Client: What is the starting design, and how does it sit on the target?

Consultant: It is an antibody Fv, and the predictions find no reliable placement for it on the target, large ribosomal subunit protein uL29 from Candidatus Jorgensenbacteria. Structures and outcomes here are all computed, with no lab measurement behind them.

Client: These are the sequences, with each chain numbered sequentially and H: and L: marking the binder's heavy and light residues.

Target: MKKKDLHAYREKPIPEIEKEIRESRARLEVLTFDLAGGKVKNIREVRAVKKTIAQLLTLRQARGGGGEQH

Starting design: VH: QVQLQQSGAELARPGASVKLSCKASGYFYIFAYMQWLKQRPGQGLEWIGAISLHDDSTKFTQKFKDKATLTADKSSTTAYMQLSSLASEDSAVYYCARSGGYPDYFDYWGQGTTLTVSS VL: QAVVTQESALTTSPGETVTLTCRSSTGAITAGNYANWVQEKPDHLFTGLIGGTSNRVPGVPARFSGSLIGDKAALIITGAQTEDEAIYFCALDYNDVGVFGGGTKLTVL

Computed backbone of the complex, before any changes:
Amino acid sequence: MKKKDLHAYREKPIPEIEKEIRESRARLEVLTFDLAGGKVKNIREVRAVKKTIAQLLTLRQARGGGGEQH
Amino acid sequence: QVQLQQSGAELARPGASVKLSCKASGYFYIFAYMQWLKQRPGQGLEWIGAISLHDDSTKFTQKFKDKATLTADKSSTTAYMQLSSLASEDSAVYYCARSGGYPDYFDYWGQGTTLTVSS
Amino acid sequence: QAVVTQESALTTSPGETVTLTCRSSTGAITAGNYANWVQEKPDHLFTGLIGGTSNRVPGVPARFSGSLIGDKAALIITGAQTEDEAIYFCALDYNDVGVFGGGTKLTVL
Repeated sequence: MKKKDLHAYREKPIPEIEKEIRESRARLEVLTFDLAGGKVKNIREVRAVKKTIAQLLTLRQARGGGGEQH
Repeated sequence: QVQLQQSGAELARPGASVKLSCKASGYFYIFAYMQWLKQRPGQGLEWIGAISLHDDSTKFTQKFKDKATLTADKSSTTAYMQLSSLASEDSAVYYCARSGGYPDYFDYWGQGTTLTVSS
Repeated sequence: QAVVTQESALTTSPGETVTLTCRSSTGAITAGNYANWVQEKPDHLFTGLIGGTSNRVPGVPARFSGSLIGDKAALIITGAQTEDEAIYFCALDYNDVGVFGGGTKLTVL
């Protein structure tokens, strides 16, 4: 996800972020299945989807943390 | 649940430009495409082009390559189509439609924006 | 440049199975054309039905199915209902450029 888009997502409602994570995970499952079958045309999409999921998970944790530390 | 709300009817003169909007209520789904279509009275659908909500890349039918410009704003979850050098043949109803993930299908549709180009 | 061709009109009856077809001017339709089916009801009410040849959009009734039959893409309505009276568009993908057919007017009598 581009830096400007990631910044825009910091202000989105948590339910919207969670929907984006769920849809991105569903997309990744389909791409992974097609890659195993030799049908995935663009490995860059797999990498982009994985990066986006990681970014969105970090955003959700930062907003849901309420001062929580690890 | 996503709904696509398009901007209101437009009246323009030949040679002008117009910018049509398509706002998603709810989430945008960053790996989707926003597609744009044209329907003239009594005719079927004509595909104009699409914008990737992930990287803002665009594809167009050759006919619209120099006519249309597509953009998207993820913060407002709004997609835009600008039509330039308007002529009478540009009078039509214009739709936005989202093609969701893989496999590619049209899962949400806007209500359409009527554009009238007259002298 | 590609032309997508559909039947201009079809008539069926409630409870019957009807098949709408979609043909490409470039040759046989394959999975790589990602055939899409879209329904238009009065007052420009558009609903996506099928994408990627056979994948039903969530919420679309199970009586709608899609497949490849010979060289064509097909939309199959198993047990047509009166509310299925509509115009049905096929769209094909040619290297990320979409092309719509002229639409099939389905009458359910």

What is your verdict on the first round, H:Tyr29 to Phe in CDR-H1?

Consultant: Favourable; predicted binding goes up, and this becomes the current lead. The binder now settles, with H:Phe29 against target Glu23, Ser24 and Arg27 on a helix. Only a hydroxyl is removed, so I infer that this spot suits a ring with a nonpolar tip, able to lie along the carbon stems of charged side chains.

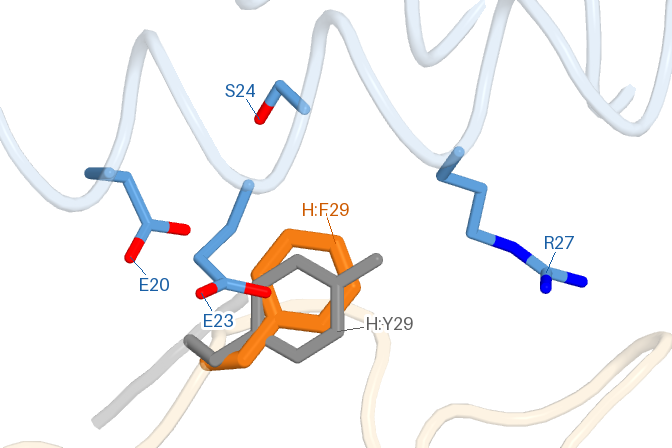
H:Tyr29 to Phe near target Glu20, Glu23, Ser24 and Arg27, with the old side chain gray, the new one orange and target residues blue. Dashes in these pictures mark polar contacts in a single prediction; the discussion ignores those that don't recur across predictions.

Client: What is the net effect of H:Phe31 to Gln, in the same loop?

Consultant: A predicted net loss, so H:Phe31 stays. Its ring covers target Ala48, Val49 and Thr52, a largely nonpolar helical patch. With glutamine there is no dependable pose, probably because a polar amide makes a poor cover for that surface.

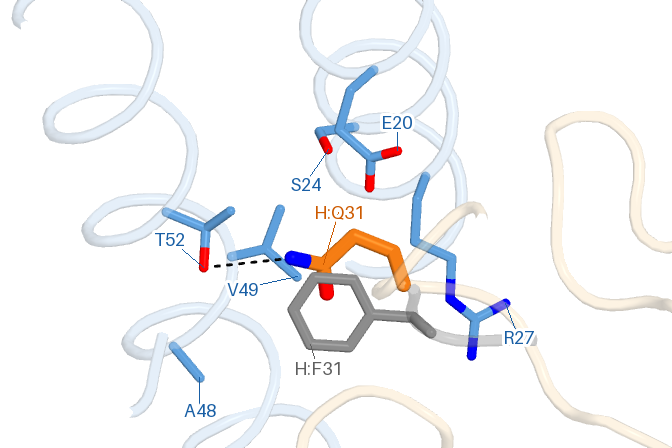
H:Phe31 to Gln, with target residues including Ala48, Val49 and Thr52.

Client: How would you classify H:Tyr27 to Arg in CDR-H1, together with H:Pro103 to Val in CDR-H3?

Consultant: Detrimental to predicted affinity, and both are dropped. H:Tyr27 lies along target Lys19, Glu20 and Glu23 and hydrogen-bonds to Glu20, while H:Pro103 has no consistent contact. Arginine might seem a match for the glutamates, yet the variant has no reliable placement. I suspect the missing ring, though replacing proline could also loosen CDR-H3.

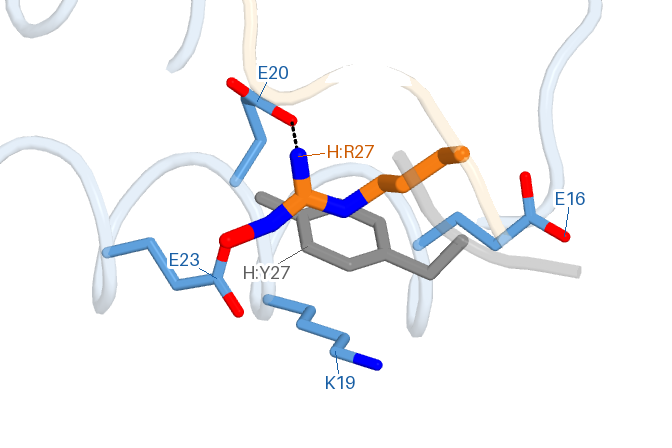
H:Tyr27 to Arg, with target Glu16, Lys19, Glu20 and Glu23.

Client: And your verdict on H:Ile30 to Trp in CDR-H1 with H:Gly101 to Ala in CDR-H3?

Consultant: Favourable; modelled binding rises, and both enter the current lead. H:Ile30 rests on target Tyr9 and Glu20. The larger tryptophan reaches Met1, Asp5 and Tyr9 while keeping the backbone hydrogen bond to Glu20. H:Gly101 only grazes target Arg27, whereas alanine meets Ala26 and bonds to Arg27 through its backbone.

Elsewhere, H:Tyr27 extends to target Glu16, the H:Phe31 backbone bonds to Arg27, and L:Ala31 meets Phe33. A broader ring and a less flexible loop could both help, but I cannot divide the credit.

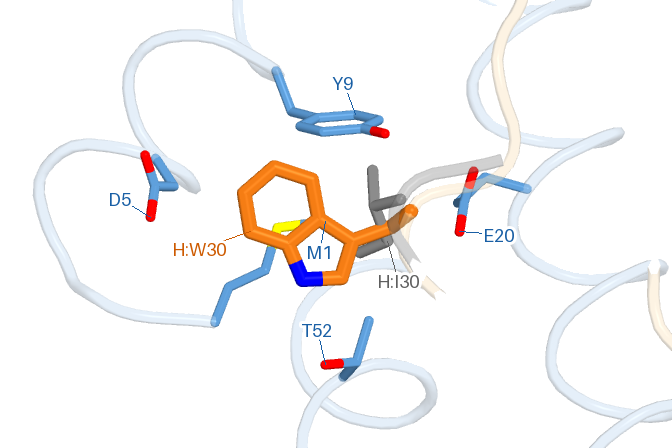
H:Ile30 to Trp, with target Met1, Asp5, Tyr9, Glu20 and Thr52.

Client: What is the net effect of H:Tyr27 to Asp with H:Phe28 to Leu, both in CDR-H1?

Consultant: A large predicted loss, so neither is kept. H:Tyr27 spans target Glu16, Lys19, Glu20 and Glu23, while H:Phe28 just brushes Glu20. The variant fails to settle. Aspartate gives up the ring and brings negative charge toward three glutamates, a plausible cause, although the leucine may contribute.

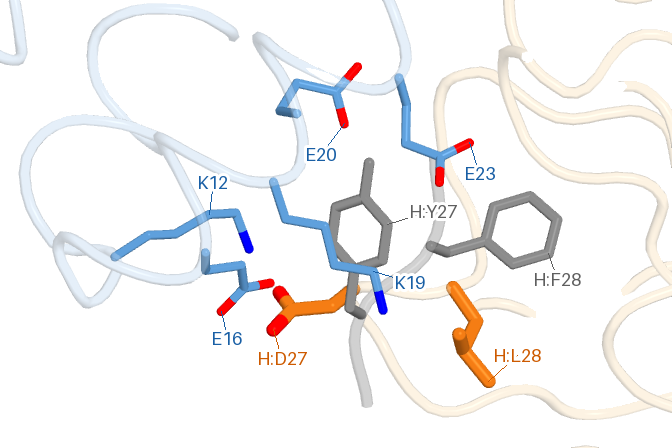
H:Tyr27 to Asp and H:Phe28 to Leu, laid onto the earlier design's pose near target Glu16, Lys19, Glu20 and Glu23.

Client: How do you classify H:Phe29 to Tyr, H:Trp30 to Ile and H:Ala101 to Gly, plus H:His54 to Tyr in CDR-H2?

Consultant: Strongly detrimental in the prediction, and the current lead stands. Three edits restore starting residues, removing the side chains that meet target Glu20 to Arg27 and the Met1 to Tyr9 region. Like the start, this variant has no trustworthy pose. H:His54 has no regular contact to lose, and tyrosine there does not rescue the design.

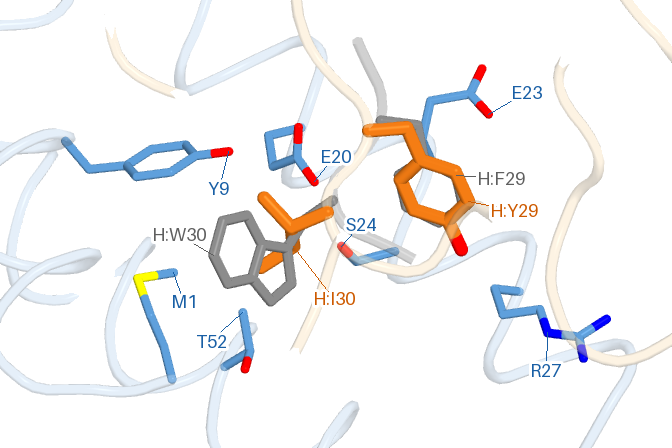
H:Trp30 to Ile and H:Phe29 to Tyr, with target residues including Met1, Tyr9, Glu20, Glu23, Ser24 and Arg27.

Client: What is your verdict on H:Tyr27 to Val, H:Phe29 to Trp, H:Tyr102 to Trp in CDR-H3 and L:Tyr34 to Arg in CDR-L1?

Consultant: Very unfavourable; expected binding falls sharply, and all are discarded. Besides the two CDR-H1 rings, this disturbs H:Tyr102 on target Val30, and L:Tyr34, which touches Val30 and hydrogen-bonds to Asp34. No convincing placement remains. Valine may be too short and tryptophan too bulky, but four simultaneous edits hide the cause.

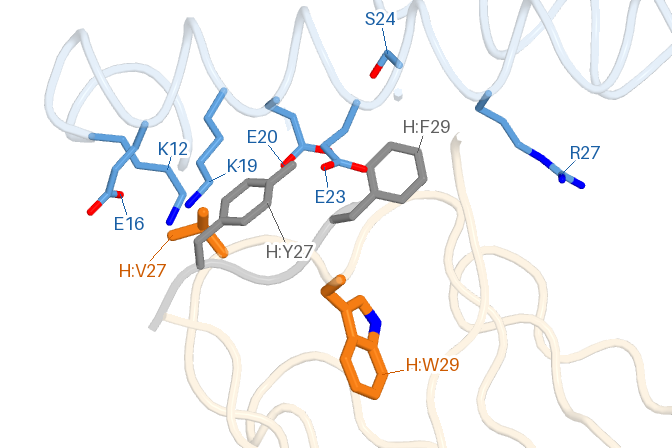
H:Tyr27 to Val and H:Phe29 to Trp, with target residues including Glu16, Lys19, Glu20, Glu23, Ser24 and Arg27.

Client: What is the net effect of L:Ala31 to Leu with L:Tyr34 to Ile, both in CDR-L1?

Consultant: A net loss in modelled binding, so the current lead is unchanged. Leucine touches target Phe33 just as alanine does. Isoleucine, with no hydroxyl and less reach, loses the tyrosine's hold on Val30 and Asp34, making it the likelier cause. H:Pro103 also leaves target Val30, and L:Asp93 loses its salt bridge to target Lys39.

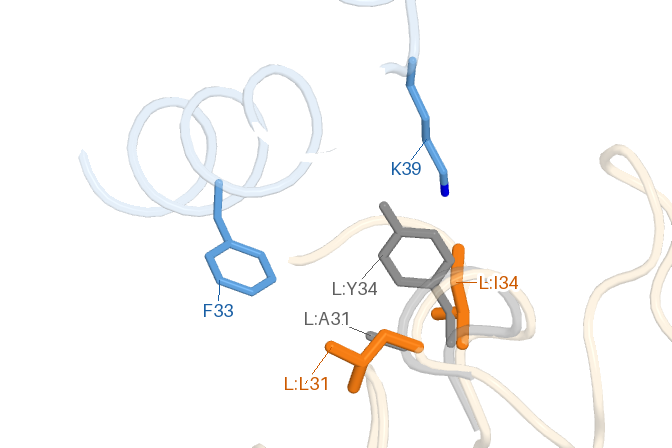
L:Tyr34 to Ile and L:Ala31 to Leu, with the old binder laid onto the new pose near target Phe33 and Lys39.

Client: How would you classify H:Leu53 to Arg with H:His54 to Trp, in CDR-H2?

Consultant: Enhancing, by prediction, and both are carried forward. Neither old residue makes a lasting contact. Arginine only skims target Tyr9, but tryptophan lies across Arg44, Glu45 and Ala48, and neighbouring H:Asp55 gains a salt bridge to Arg44.

In exchange, H:Trp30 leaves target Tyr9, H:Phe31 loses its backbone bond to Arg27, and H:Lys74 loses a salt bridge to Asp5. The broad new ring probably outweighs these losses, though it is not tested alone.

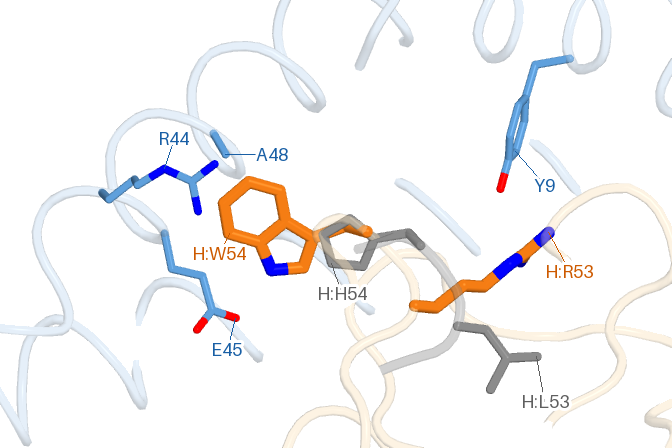
H:His54 to Trp and H:Leu53 to Arg, with target Tyr9, Arg44, Glu45 and Ala48.

Client: What about H:Tyr102 to Gln and H:Pro103 to His in CDR-H3, with L:Val57 to Ile in CDR-L2 and L:Asp93 to Glu in CDR-L3?

Consultant: Favourable; computed binding goes up, and all four join the current lead. Glutamine keeps the tyrosine's contact with target Val30 and adds Ala26. Histidine stays on Val30 and adds a hydrogen bond to Asp34, which proline cannot donate. L:57 is away from the target either way, and L:Glu93 trades the Lys39 salt bridge for a faint touch.

H:Phe29 also slips off target Glu20, H:Ala101 off Ala26 and L:Tyr34 off Val30. The CDR-H3 pair seems the likeliest source of the gain, but neither edit is isolated.

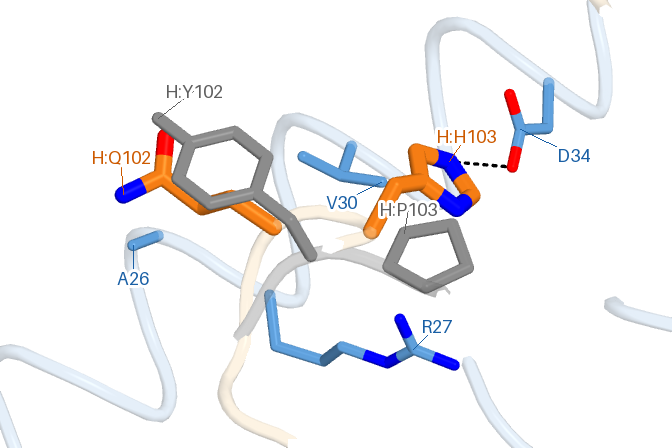
H:Pro103 to His and H:Tyr102 to Gln, with target Ala26, Arg27, Val30 and Asp34.

Client: What is the net effect of H:Trp30 to Ile with H:Gln102 to Tyr?

Consultant: A predicted net loss, and neither is adopted. Isoleucine keeps target Met1 and the backbone bond to Glu20, but swaps contact with Asp5 for contact with Glu20. Tyrosine meets target Ala26 and Val30 just as glutamine does. The contacts explain little here, though the shorter reach at H:30 may matter.

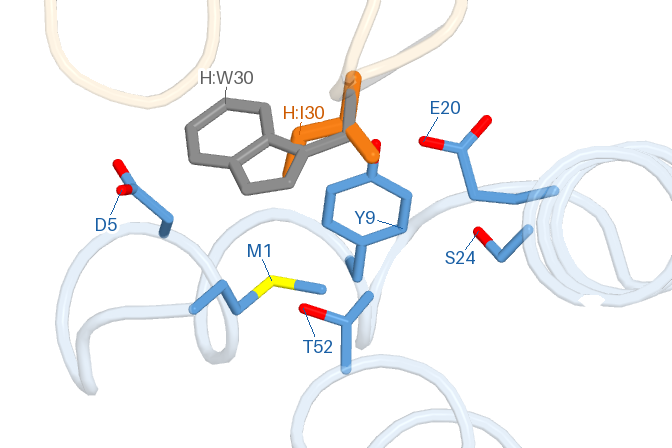
H:Trp30 to Ile, with target residues including Met1, Asp5, Tyr9 and Glu20.

Client: How do you classify H:Trp30 to Ser, H:Tyr33 to Phe in CDR-H1, H:Asp55 to Ile and H:Ala101 to Ile?

Consultant: Strongly detrimental to predicted affinity, so the current lead holds. The binder shifts. Serine gives up target Met1, Asp5 and the Glu20 bond, and merely grazes Glu23. H:33 moves from a slight touch on Arg27 to resting on Glu45. H:Ile55 meets Arg44 and Glu45 but cannot form the salt bridge, while H:Ile101 keeps Arg27 and adds Glu23 and Ala26.

H:Arg53 gains salt bridges to target Glu20 and Glu23, and H:Trp54 bonds to Ser24, but H:Tyr27 loses both those glutamates. The new contacts apparently cannot make up for the displaced aromatic ones.

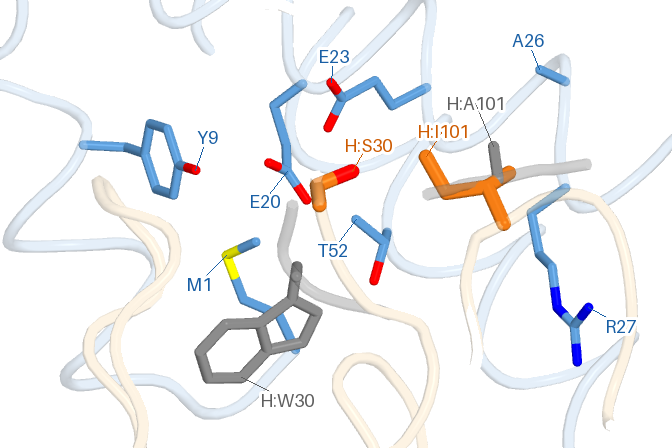
H:Ala101 to Ile and H:Trp30 to Ser, with target residues including Met1, Glu20, Glu23, Ala26 and Arg27.

Client: What is your verdict on H:Phe29 to Tyr by itself?

Consultant: Very unfavourable; predicted binding drops steeply, and phenylalanine stays. The ring leaves target Glu23, Ser24 and Arg27 for Glu16 and Lys19 as the binder moves. H:Trp30 picks up contacts with Glu20 and Glu23, while H:Tyr27 loses Lys19 and Glu20. As in the first round, one hydroxyl makes the difference, presumably because the site lacks room or a bonding partner for it.

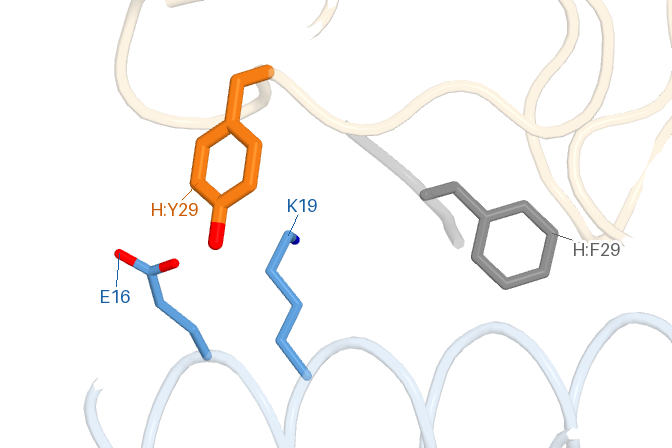
H:Phe29 to Tyr, with the old binder laid onto the new pose near target Glu16 and Lys19.

Client: What is the net effect of H:Trp30 to Lys with L:Tyr34 to Asn?

Consultant: A large loss in expected binding, and both are set aside. The binder no longer finds a dependable position. Lysine lacks the flat face that tryptophan offers target Met1 and Asp5, and asparagine may be too short to reach Asp34 as tyrosine does. Either could be responsible.

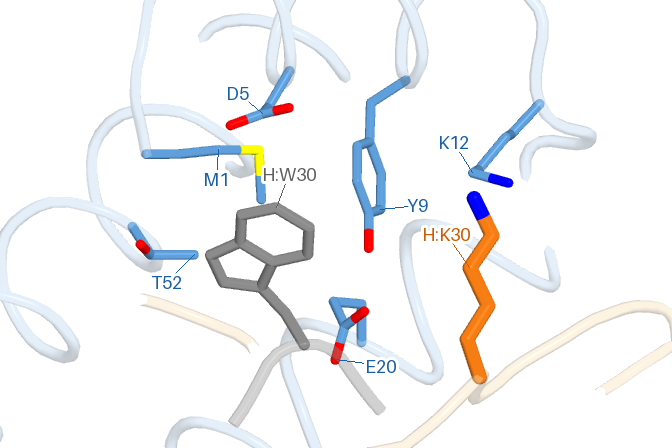
H:Trp30 to Lys, laid onto the earlier design's pose near target residues including Met1, Asp5, Tyr9 and Glu20.

Client: How would you classify H:Phe31 to Met with H:Gln102 to Met?

Consultant: Detrimental in the prediction, so neither is kept. H:Met31 retains target Ala48 and Val49 but exchanges Thr52 for Glu45. H:Met102 meets Ala26 and Val30 as glutamine does. The design falls behind even though H:Lys74 regains its salt bridge to target Asp5 and L:Tyr34 bonds to Lys39. Together with the earlier glutamine at H:31, this suggests that the patch prefers a rigid ring.

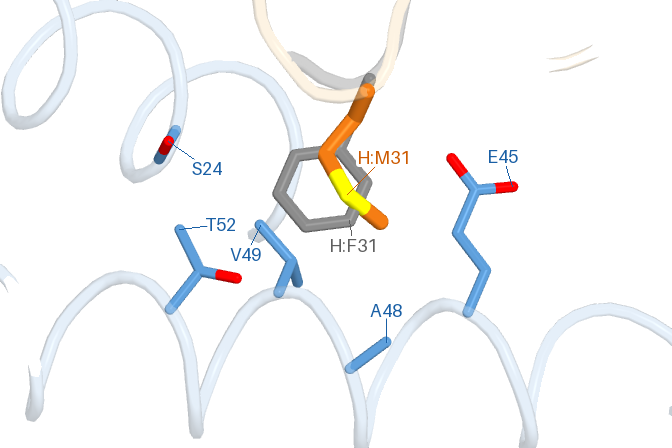
H:Phe31 to Met, with target Ser24, Glu45, Ala48, Val49 and Thr52.

Client: Which design comes out best overall?

Consultant: The one from round ten, with a confidently modelled interface and far better predicted binding than the start. It carries H:Phe29, H:Trp30, H:Arg53, H:Trp54, H:Ala101, H:Gln102, H:His103, L:Ile57 and L:Glu93.

Final design: VH: QVQLQQSGAELARPGASVKLSCKASGYFFWFAYMQWLKQRPGQGLEWIGAISRWDDSTKFTQKFKDKATLTADKSSTTAYMQLSSLASEDSAVYYCARSGAQHDYFDYWGQGTTLTVSS VL: QAVVTQESALTTSPGETVTLTCRSSTGAITAGNYANWVQEKPDHLFTGLIGGTSNRIPGVPARFSGSLIGDKAALIITGAQTEDEAIYFCALEYNDVGVFGGGTKLTVL

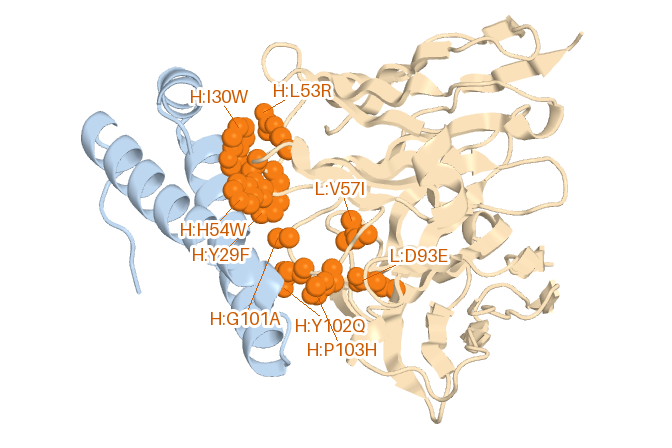
The whole final complex, with the target pale blue, the binder pale orange and side chains that differ from the start as orange spheres.

Client: So what does this target want from a binder?

Consultant: The predictions favor aromatic rings laid across its helices, mostly from CDR-H1. The firmest cases, supported by single edits, are phenylalanine at H:29 against target Glu23, Ser24 and Arg27, and at H:31 against Ala48, Val49 and Thr52. Combined edits also point to H:Tyr27 along target Glu16 to Glu23, H:Trp30 by Met1 and Asp5, and H:Trp54 over Arg44, Glu45 and Ala48.

Around these, they favor an acid at H:55 for target Arg44, a small alanine at H:101 with its backbone bonded to Arg27, glutamine at H:102 over Ala26 and Val30, and hydrogen-bonding rings at H:103 and L:34 for Asp34. They argue against a hydroxyl on the H:29 ring, and against trading the contacting rings of CDR-H1 or L:34 for small, flexible or charged side chains, even where the charge looks complementary.